# Reading an antibody interface with UPF0235 protein AMS20_00905

The target is UPF0235 protein AMS20_00905, from Gemmatimonadales: MQFHVQPRASRTEVVGWHGDAIKVRLAAPPVDGTANAALLTFLADTLDVPRTSVHLVSGSTSRRKRIAITGRSVEEAYRALGLA

The starting binder is an antibody Fv: VH: EVQLQQSGPELVQPGASVKISCKTSGYDITEFVIHWVKQSHGKSLEWIGGIDGDIGYTSYKQSFKDKATLTVDKSSSTAYMELNSLTSEDSAVYYCATRRLRYWGQGTLVTVSA VL: DILLTQSPAILSVSPGERVSFSCRASQSVYAHFHWFQQRINGSPRLLIEYVSNLASGIPSRFSGSGSGTDFTLTINSVESEDIADYYCQQYLNNRATFGSGTKLEIK

This is the structural model for those sequences.
């Protein structure tokens, strides 16, 4: 799944779509390690899957990030994120 | 079976600090976020914050950012919440919970003597 | 923050009666809406997740319905063990808020 992240938000929230990517505001500074950690923790908790089920595939230094998720279908993930 | 065992009741004086423990079993503490919830007598439940058991990433409700500190000790499979600068308004039962609030500890009563 | 308003504060019913609990959110929470039971001296217990899905081990007399901002918990035929406080809870974007609770009393 692809995400477009906006750091420095007051709270973490899914805000819809940015093109074909899911747009997420992150309550984290724009430092790559911190923003990536915030996103992965948020996704694992939202989907109720172990942290090891959520991996950053690409975009460690980019606003556009690709995340691999095991243990949930794409449809289940969209529902959990409030997009379907 | 997932179990969360909390430390016992605390009777403390105003201005002191208290540290509540939440020992996990039946799952790896690094797999899921540990959440903390406050319940004052006769009042509803109030989410305090959560901690990632693997990397220690924390989220707090704004009103608790200066009140509570969440930590995890992976080696003991134990999460902690420290409450500082206690007042009578902090008297409550405090719960830890995990798996998006599916599993709850038994609660820890904190009484701040006026 | 998303405010959850529960009504009524107290429900008093006879055994075997059907009872419904109401909860309203200040904004849409979509399907991120859950119900908890708390018996006296007990911890909160998840009853229903995602509006209508019974949690593991919850009797089928419990059901949930609603969408968006308006949600209902129903007990089809109340039993004495159902004496408890009932809380609605939303968990949109992993920032939980709870309603003020409805106390169920059995006559």
């Amino acid at each position: 799944m692809q995400f477009h992240v906006q750091p420095r938000a007051s709270r973490t929230e899914v805000v819809g779509w940015h093109g074909d990517a899911i747009k997420v505001r992150l309550a984290a500074p724009p430092v790559d390690g911190t923003a990536n950690a915030a996103l992965l923790t948020f996704l694992a908790d939202t989907l109720d899957v172990p942290r090891t089920s959520v991996h950053l595939v690409s975009g460690s230094t980019s606003r556009r990030k690709r995340i691999a998720i095991t243990g949930r279908s794409v449809e289940e993930a969209y529902r959990a994120l409030g997009l379907a | 079976e997932v179990q969360l065992q909390q430390s016992g009741p605390e009777l403390v004086q105003p201005g002191a600090s208290v540290k509540i423990s939440c020992k996990t079993s039946g799952y790896d503490i690094t797999e899921f976020v540990i959440h903390w919830v406050k319940q004052s007598h006769g009042k509803s439940l109030e989410w305090i914050g959560g901690i990632d058991g693997d990397i220690g990433y924390t989220s707090y409700k704004q009103s608790f950012k200066d009140k509570a500190t969440l930590t995890v000790d992976k080696s003991s499979s134990t999460a902690y919440m420290e409450l500082n600068s206690l007042t009578s308004e902090d008297s409550a039962v405090y719960y830890c919970a995990t798996r998006r609030l599916r599993y709850w500890g038994q609660g820890t009563l904190v009484t701040v003597s006026a | 923050d998303i405010l959850l308003t529960q009504s009524p504060a107290i429900l008093s019913v006879s055994p075997g009666e059907r009872v419904s609990f109401s909860c309203r959110a200040s904004q849409s929470v979509y399907a991120h809406f859950h119900w908890f039971q708390q018996r006296i001296n007990g911890s909160p217990r998840l009853l229903i997740e995602y509006v209508s899905n019974l949690a593991s081990g919850i009797p089928s007399r419990f059901s949930g319905s609603g969408s968006g901002t308006d949600f209902t918990l129903t007990i089809n035929s109340v039993e004495s063990e159902d004496i408890a406080d009932y809380y609605c809870q939303q968990y949109l974007n992993n920032r939980a808020t709870f309603g003020s609770g409805t106390k169920l009393e059995i006559k």

The site centers on a target helix bearing A37, A38, T41, F42, D45 and T46, followed by the stretch from D48 to T52. Residues R11 to V14, A27 and A80 lie around its edges. Antibody residues carry the prefix HC (heavy chain) or LC (light chain), and unprefixed residues are the target's. Numbering runs sequentially along each chain.

All structures here are computed, and whether binding goes up or down is a prediction that no experiment has checked. Each mutant is compared with the parent sequence, the best design so far.

## The central helix and its neighboring loops

Problem: Can one positive side chain stand in for another in HC R100K?

Solution: Predicted affinity falls. In CDR-H3, the arginine lies against D45, T46 and D48 and hydrogen bonds to the backbones of D45 and T46. Lysine keeps the same neighbors but only the T46 bond. Arginine's broad guanidinium group probably bridges the carbonyls at this helix end better than a single amine can.

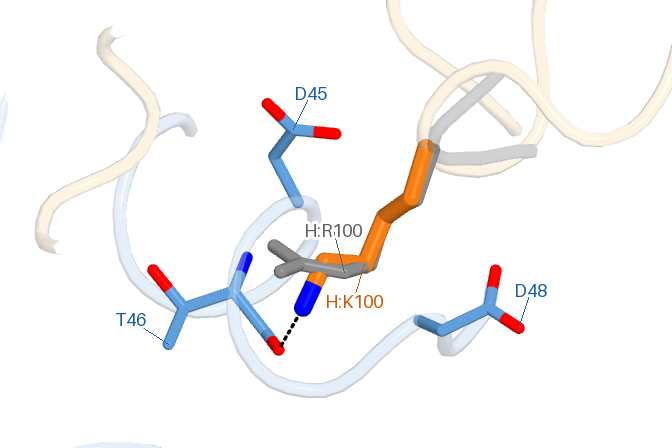
HC R100K beside D45, T46 and D48, with the old side chain gray, the new one orange and target residues blue. Throughout, dashed lines are the polar contacts of just the one model drawn; a bond that most other predictions lack is treated as absent in the text.

Problem: What happens with HC V33P + LC N93V + LC R95K?

Solution: The mutant is computed to be strongly unfavorable, and it cannot be placed reliably on the target. In the parent sequence, HC V33 touches D45, LC N93 bonds to the V14 backbone, and LC R95 sits against R11. Valine cannot make that side-chain bond and proline may distort CDR-H1, though neither effect is isolated.

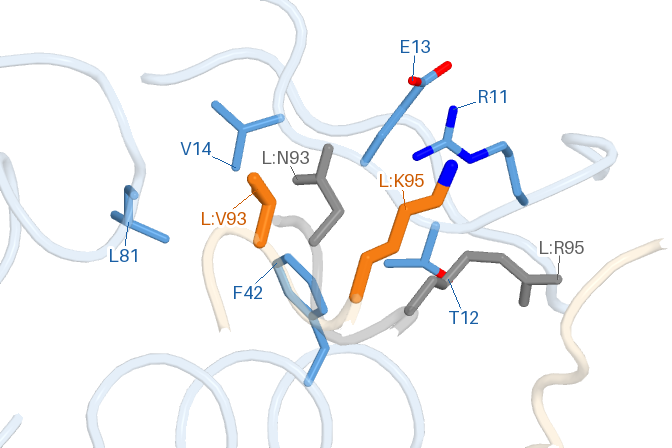
LC N93V and LC R95K near R11, E13, V14 and F42.

Problem: How does HC R99N + HC R100K + LC N94H fare?

Solution: By the model, it is less likely to bind. HC N99 trades a salt bridge with D48 for bonds to the A44 and V49 backbones, and HC K100 loses contact with D48. LC H94 still bonds to D45, but no longer to F42 or T46. The new bonds apparently do not repay these losses.

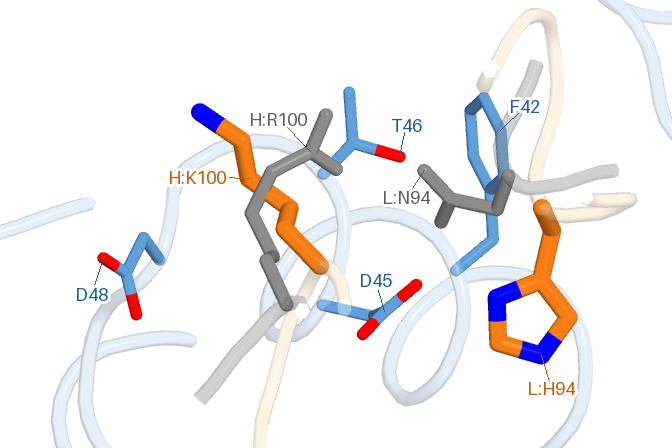
LC N94H and HC R100K with F42, D45, T46 and D48.

Problem: What comes of HC D28T + HC E31D + LC N94S?

Solution: Predicted affinity rises, and this becomes the parent sequence. HC position 28 has no lasting target contact either way, and HC D31 keeps the P50 contact and the backbone bond to R51. The smaller LC S94 gives up a bond to the F42 backbone but keeps those to D45 and T46, while LC Y91 settles against D45. The contacts do not single out a cause.

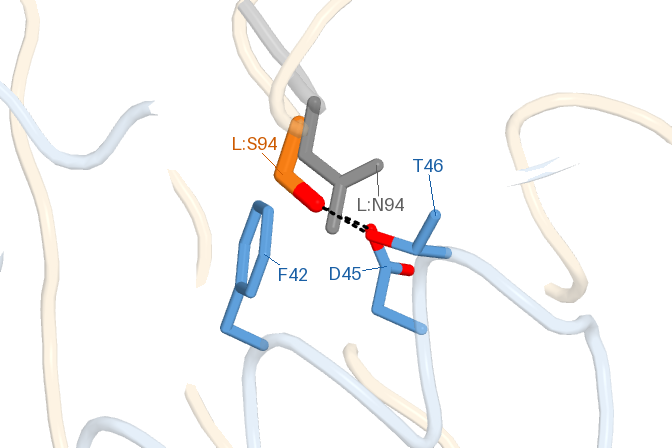
LC N94S next to F42, D45 and T46.

## The heavy chain around P50 and R51

Problem: What is the effect of HC D31G + HC F32V + HC D52E?

Solution: Predicted affinity falls sharply, with no trustworthy complex to inspect. The parent sequence covers P50 with HC D31 and HC F32, while HC D52 bonds to T41 and pairs with R51. Shrinking the first two plausibly uncovers the proline, and the longer glutamate may overshoot its partners.

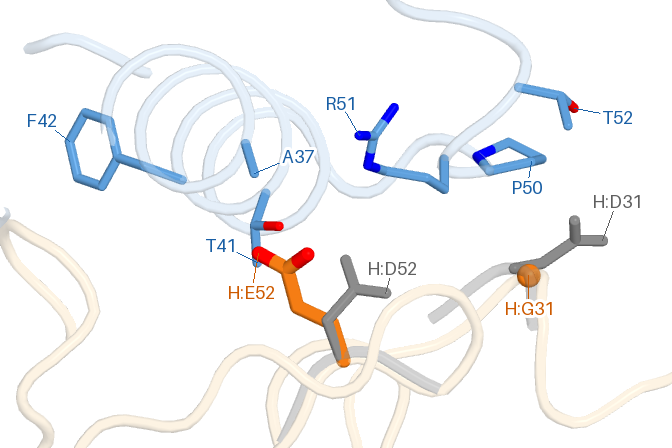
HC D52E and HC D31G, overlaid on the parent sequence's pose, near T41, P50 and R51.

Problem: And HC F32I + HC D52E + HC R100V?

Solution: This is computed to be highly unfavorable. HC I32 loses the ring's contacts with V49 and P50. HC E52 only grazes T41 and R51, and HC V100 touches D48 without bonding to the helix backbone. The backbone bond from HC D31 to R51 also disappears, so several attachments loosen together.

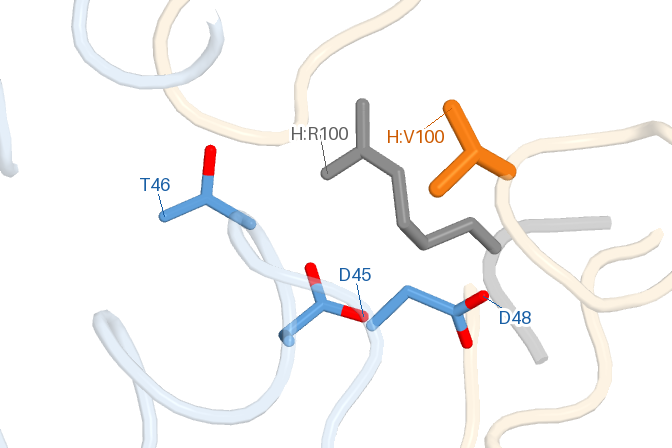
HC R100V alongside D45, T46 and D48.

## The rim and the acidic pair D45 and D48

Problem: Where does HC F32R + LC H32Y + LC N93K lead?

Solution: Predicted affinity falls. HC R32 gains a salt bridge with D48, LC K93 gains one with E13, and LC Y32 reaches R79 as well as A80. However, LC position 93 loses its V14 backbone bond, LC S94 loses its bonds to D45 and T46, and LC Y91 no longer rests against D45. Added charge pairs seem a poor exchange for those contacts.

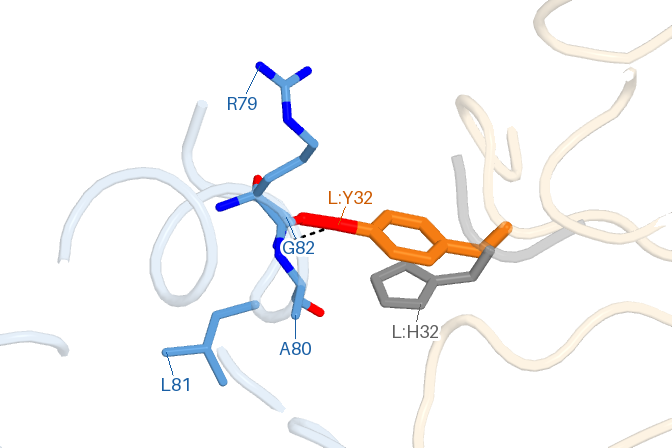
LC H32Y by R79, A80, L81 and G82.

Problem: What does HC H35V + HC Y57R + LC S94N do?

Solution: The model finds it much less likely to bind and settles on no dependable arrangement. HC H35 only brushes D45 beforehand, and LC N94 restores a starting residue. One suspect is HC Y57R, which puts a charge where an aromatic ring lies over A38 and T41 and bonds to the A27 backbone.

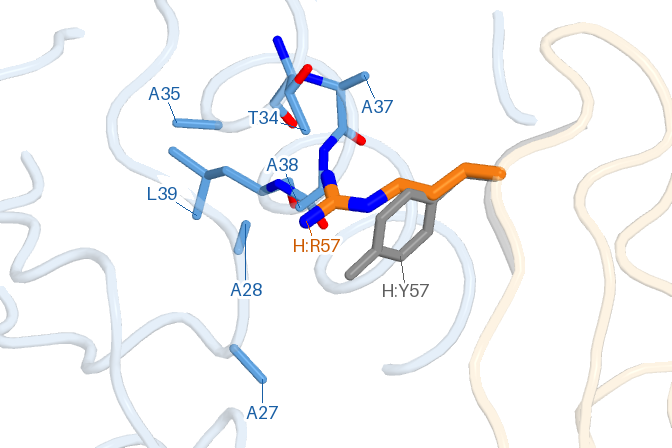
HC Y57R, superimposed on the parent sequence's pose, near A27, A28 and A38.

Problem: How about HC R102N + LC S94A + LC R95K?

Solution: Predicted affinity drops steeply, and the bound geometry is uncertain. Asparagine cannot reproduce the salt bridge from HC R102 to D48, and alanine lacks the hydroxyl that LC S94 offers D45 and T46. Lysine, meanwhile, keeps a positive charge at the position facing R11.

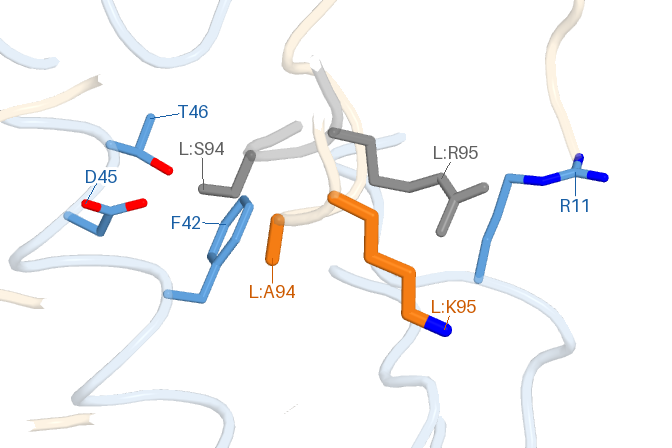
LC S94A and LC R95K with R11, F42, D45 and T46.

Problem: What does HC H35S do alone?

Solution: It is computed to be favorable and joins the parent sequence. Histidine scarcely reaches D45, and serine makes no persistent target contact. Elsewhere, LC Y50 now touches and hydrogen bonds to D48, while HC R99 loses its salt bridge there, HC F32 leaves V49 and HC Y57 leaves T41. The benefit appears indirect, perhaps because a smaller side chain lets the loops resettle.

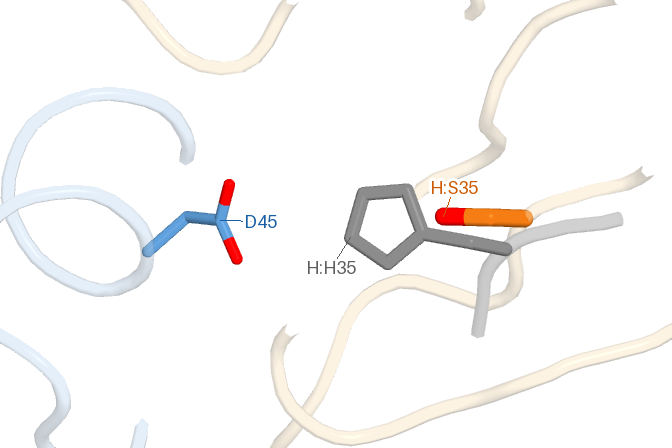
HC H35S and the target's D45.

Problem: What follows from HC F32S + HC R100S + LC N93G?

Solution: Binding is far less likely by the model, which yields no credible complex. These substitutions remove the ring against P50, the arginine at D45 and D48, and the amide that bonds to V14 while touching E13 and F42. Such small replacements probably cannot span the gaps.

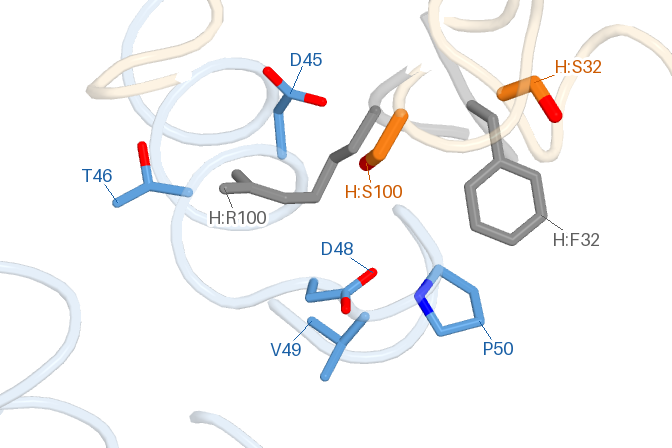
HC R100S and HC F32S, placed on the parent sequence's pose, near D45, D48 and P50.

## The alanine patch and the flanks of the helix

Problem: How does the interface respond to HC Y57F + LC Y50R + LC Y91W?

Solution: The combination is computed to be unfavorable. HC F57 loses the A27 bond but lies against A28 and A38, and LC W91 still bonds to D45. LC R50 forms a salt bridge with D48, yet the negative LC E49 now sits close to that same aspartate. This repulsion may contribute, as may the lost contacts of HC V33 with D45 and LC N93 with F42.

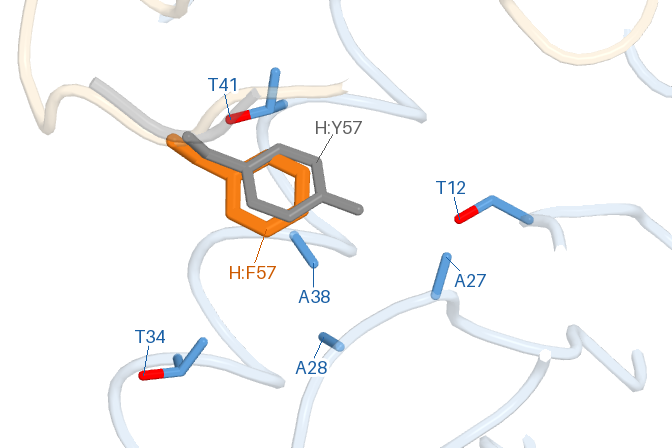
HC Y57F among A27, A28, A38 and T41.

Problem: What results from HC T30Q + HC I55N + HC R102N?

Solution: Predicted affinity falls a long way, and the new contacts cannot be read with confidence. HC T30 has only a glancing contact with R51 to lose. The likelier costs are a polar amide replacing HC I55 against the methyl group of A37, and the removal of the HC R102 charge from D48.

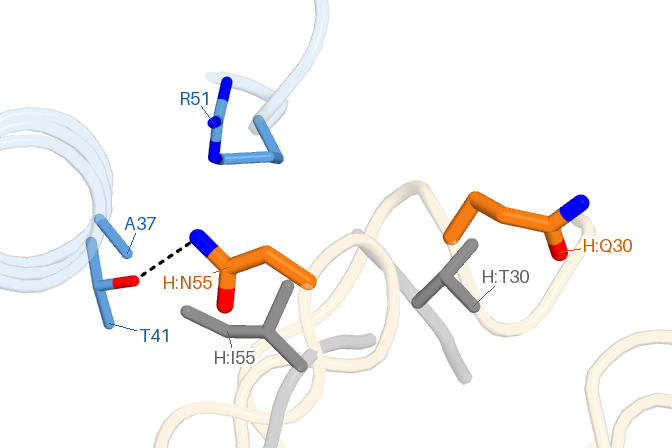
HC I55N and HC T30Q with A37, T41 and R51.

Problem: Which way does HC D31E + HC Y57D + LC Y91F move binding?

Solution: It is computed to be very unfavorable. HC D57 leaves A27 and A38, and LC F91, lacking a hydroxyl, leaves D45. The antibody shifts, separating HC V33 from D45 and HC D52 from T41. HC E31 adds bonds to R51 and T52, but gains at that edge apparently cannot replace the hold on the helix.

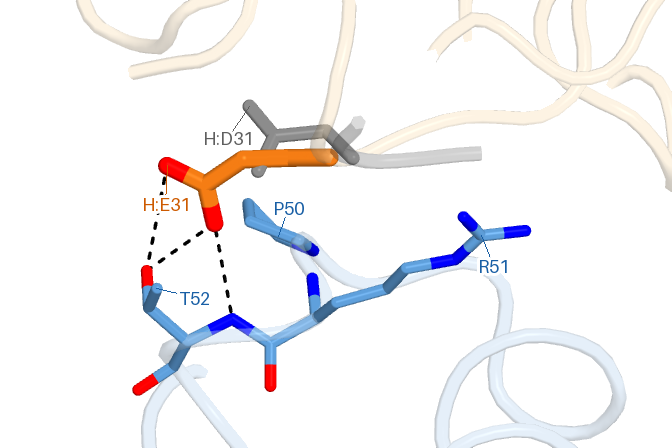
HC D31E beside P50, R51 and T52.

Problem: What about HC Y57E + LC Y30N + LC Y91N?

Solution: Predicted affinity plunges. The tyrosines at HC 57, LC 30 and LC 91 rest on A38, G82 and D45 respectively, and none of their replacements holds a target contact. The antibody again shifts, losing heavy-chain contacts with T41 and D45 while gaining some from P50 to T52. An acid at HC position 57 probably suits the nonpolar alanine surface poorly.

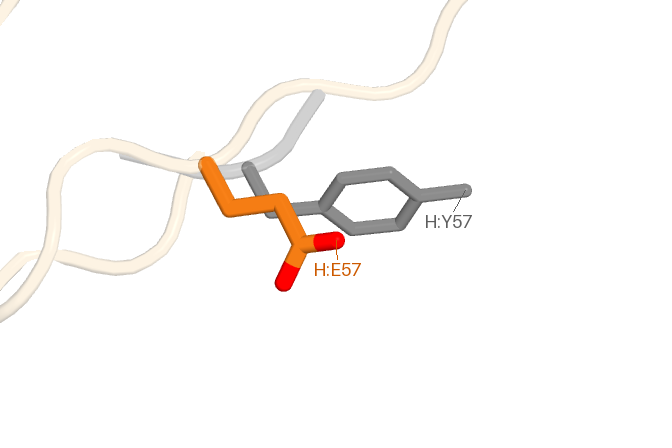
HC Y57E with the previous binder overlaid on the new pose, and no target residue near enough to draw.

Problem: How does LC Y50P + LC Y91W + LC N93K compare?

Solution: By the model, it is much less likely to bind, and no reliable placement emerges. Proline cannot supply the hydrogen bond from LC Y50 to D48. Tryptophan adds bulk at D45, and lysine replaces the amide that bonds to V14. Any of these could contribute.

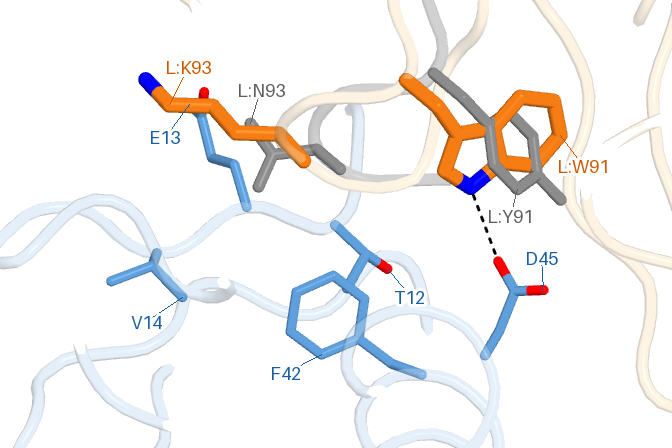
LC N93K and LC Y91W near E13, V14, F42 and D45.

Problem: What changes with HC F32Y + HC V33I + HC Y57F?

Solution: Predicted affinity rises, making this the parent sequence. HC Y32 keeps a ring on P50, and the larger HC I33 reaches T41 as well as D45. HC F57 exchanges the A27 bond for contact with A28 while staying on A38, and HC D31 gains a bond to the T52 backbone. Closer nonpolar packing is a plausible reason, but HC Y57F also appears in an unfavorable mutant, and no substitution earns the credit alone.

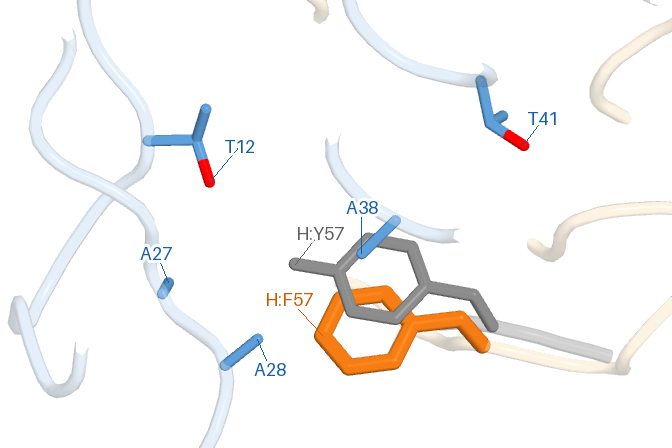
HC Y57F with T12, A27, A28, A38 and T41.

Problem: What if HC T28D + HC D31E + LC S94N restores three starting residues?

Solution: Predicted affinity is essentially unchanged, so the parent sequence stays. HC position 28 still has no lasting target contact, and HC E31 keeps the bonds to R51 and T52. LC N94 adds an F42 contact and a T46 bond, while LC N93 loses F42. The earlier advantage of the opposite substitutions seems to depend on the surrounding sequence.

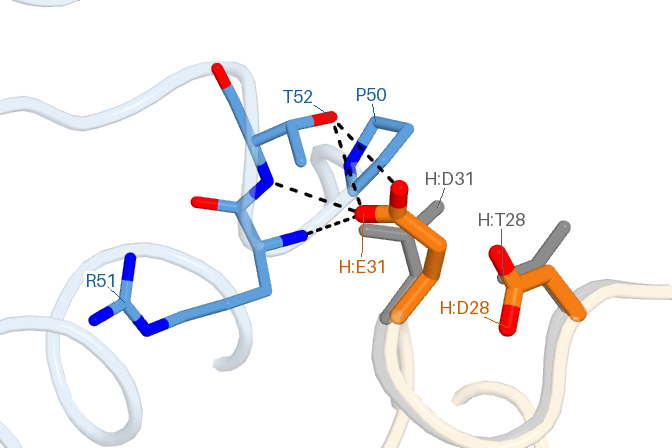
HC D31E and HC T28D with P50, R51 and T52.

## The whole interface

The best design carries HC D28T + HC E31D + HC F32Y + HC V33I + HC H35S + HC Y57F + LC N94S, and is computed to be far more favorable than the start.

Its sequence is: VH: EVQLQQSGPELVQPGASVKISCKTSGYTITDYIISWVKQSHGKSLEWIGGIDGDIGFTSYKQSFKDKATLTVDKSSSTAYMELNSLTSEDSAVYYCATRRLRYWGQGTLVTVSA VL: DILLTQSPAILSVSPGERVSFSCRASQSVYAHFHWFQQRINGSPRLLIEYVSNLASGIPSRFSGSGSGTDFTLTINSVESEDIADYYCQQYLNSRATFGSGTKLEIK

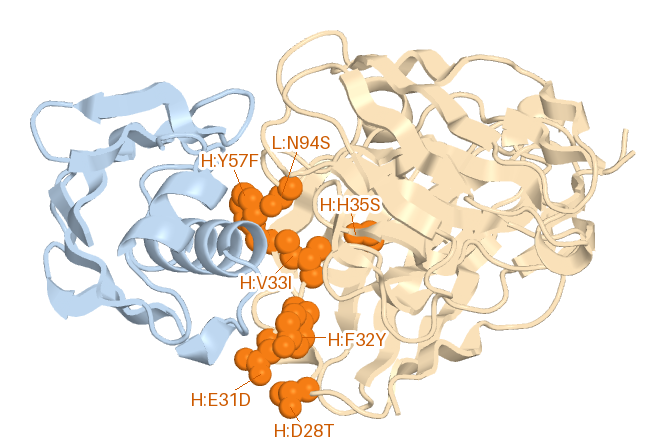
The final complex, with the target pale blue, the binder pale orange and side chains that differ from the start as orange spheres.

The predictions favor surrounding D45 and D48 with hydrogen bond donors and well-placed positive charge. That means arginine at HC 100 for the helix backbone, HC R102 and LC Y50 for D48, and LC Y91 with serine or asparagine at LC 94 for D45. Nearby, serine is preferred to histidine at HC 35. Only HC positions 35 and 100 are tested alone, so the other preferences are inferred from combinations.

Around that center, the favored designs have an aromatic ring at HC 32 against P50, isoleucine at HC 33, and a short aspartate at HC 52 for T41. HC I55 and an aromatic ring at HC 57 cover the alanines. Either acidic residue serves at HC 31, and LC N93 supplies an amide for the V14 backbone.

The predictions argue against charged residues at HC 57, shrinking the contacting rings, and removing the arginines at HC 100 and HC 102. They also discourage adding salt bridges or edge contacts at the expense of the hold on T41, D45 and T46.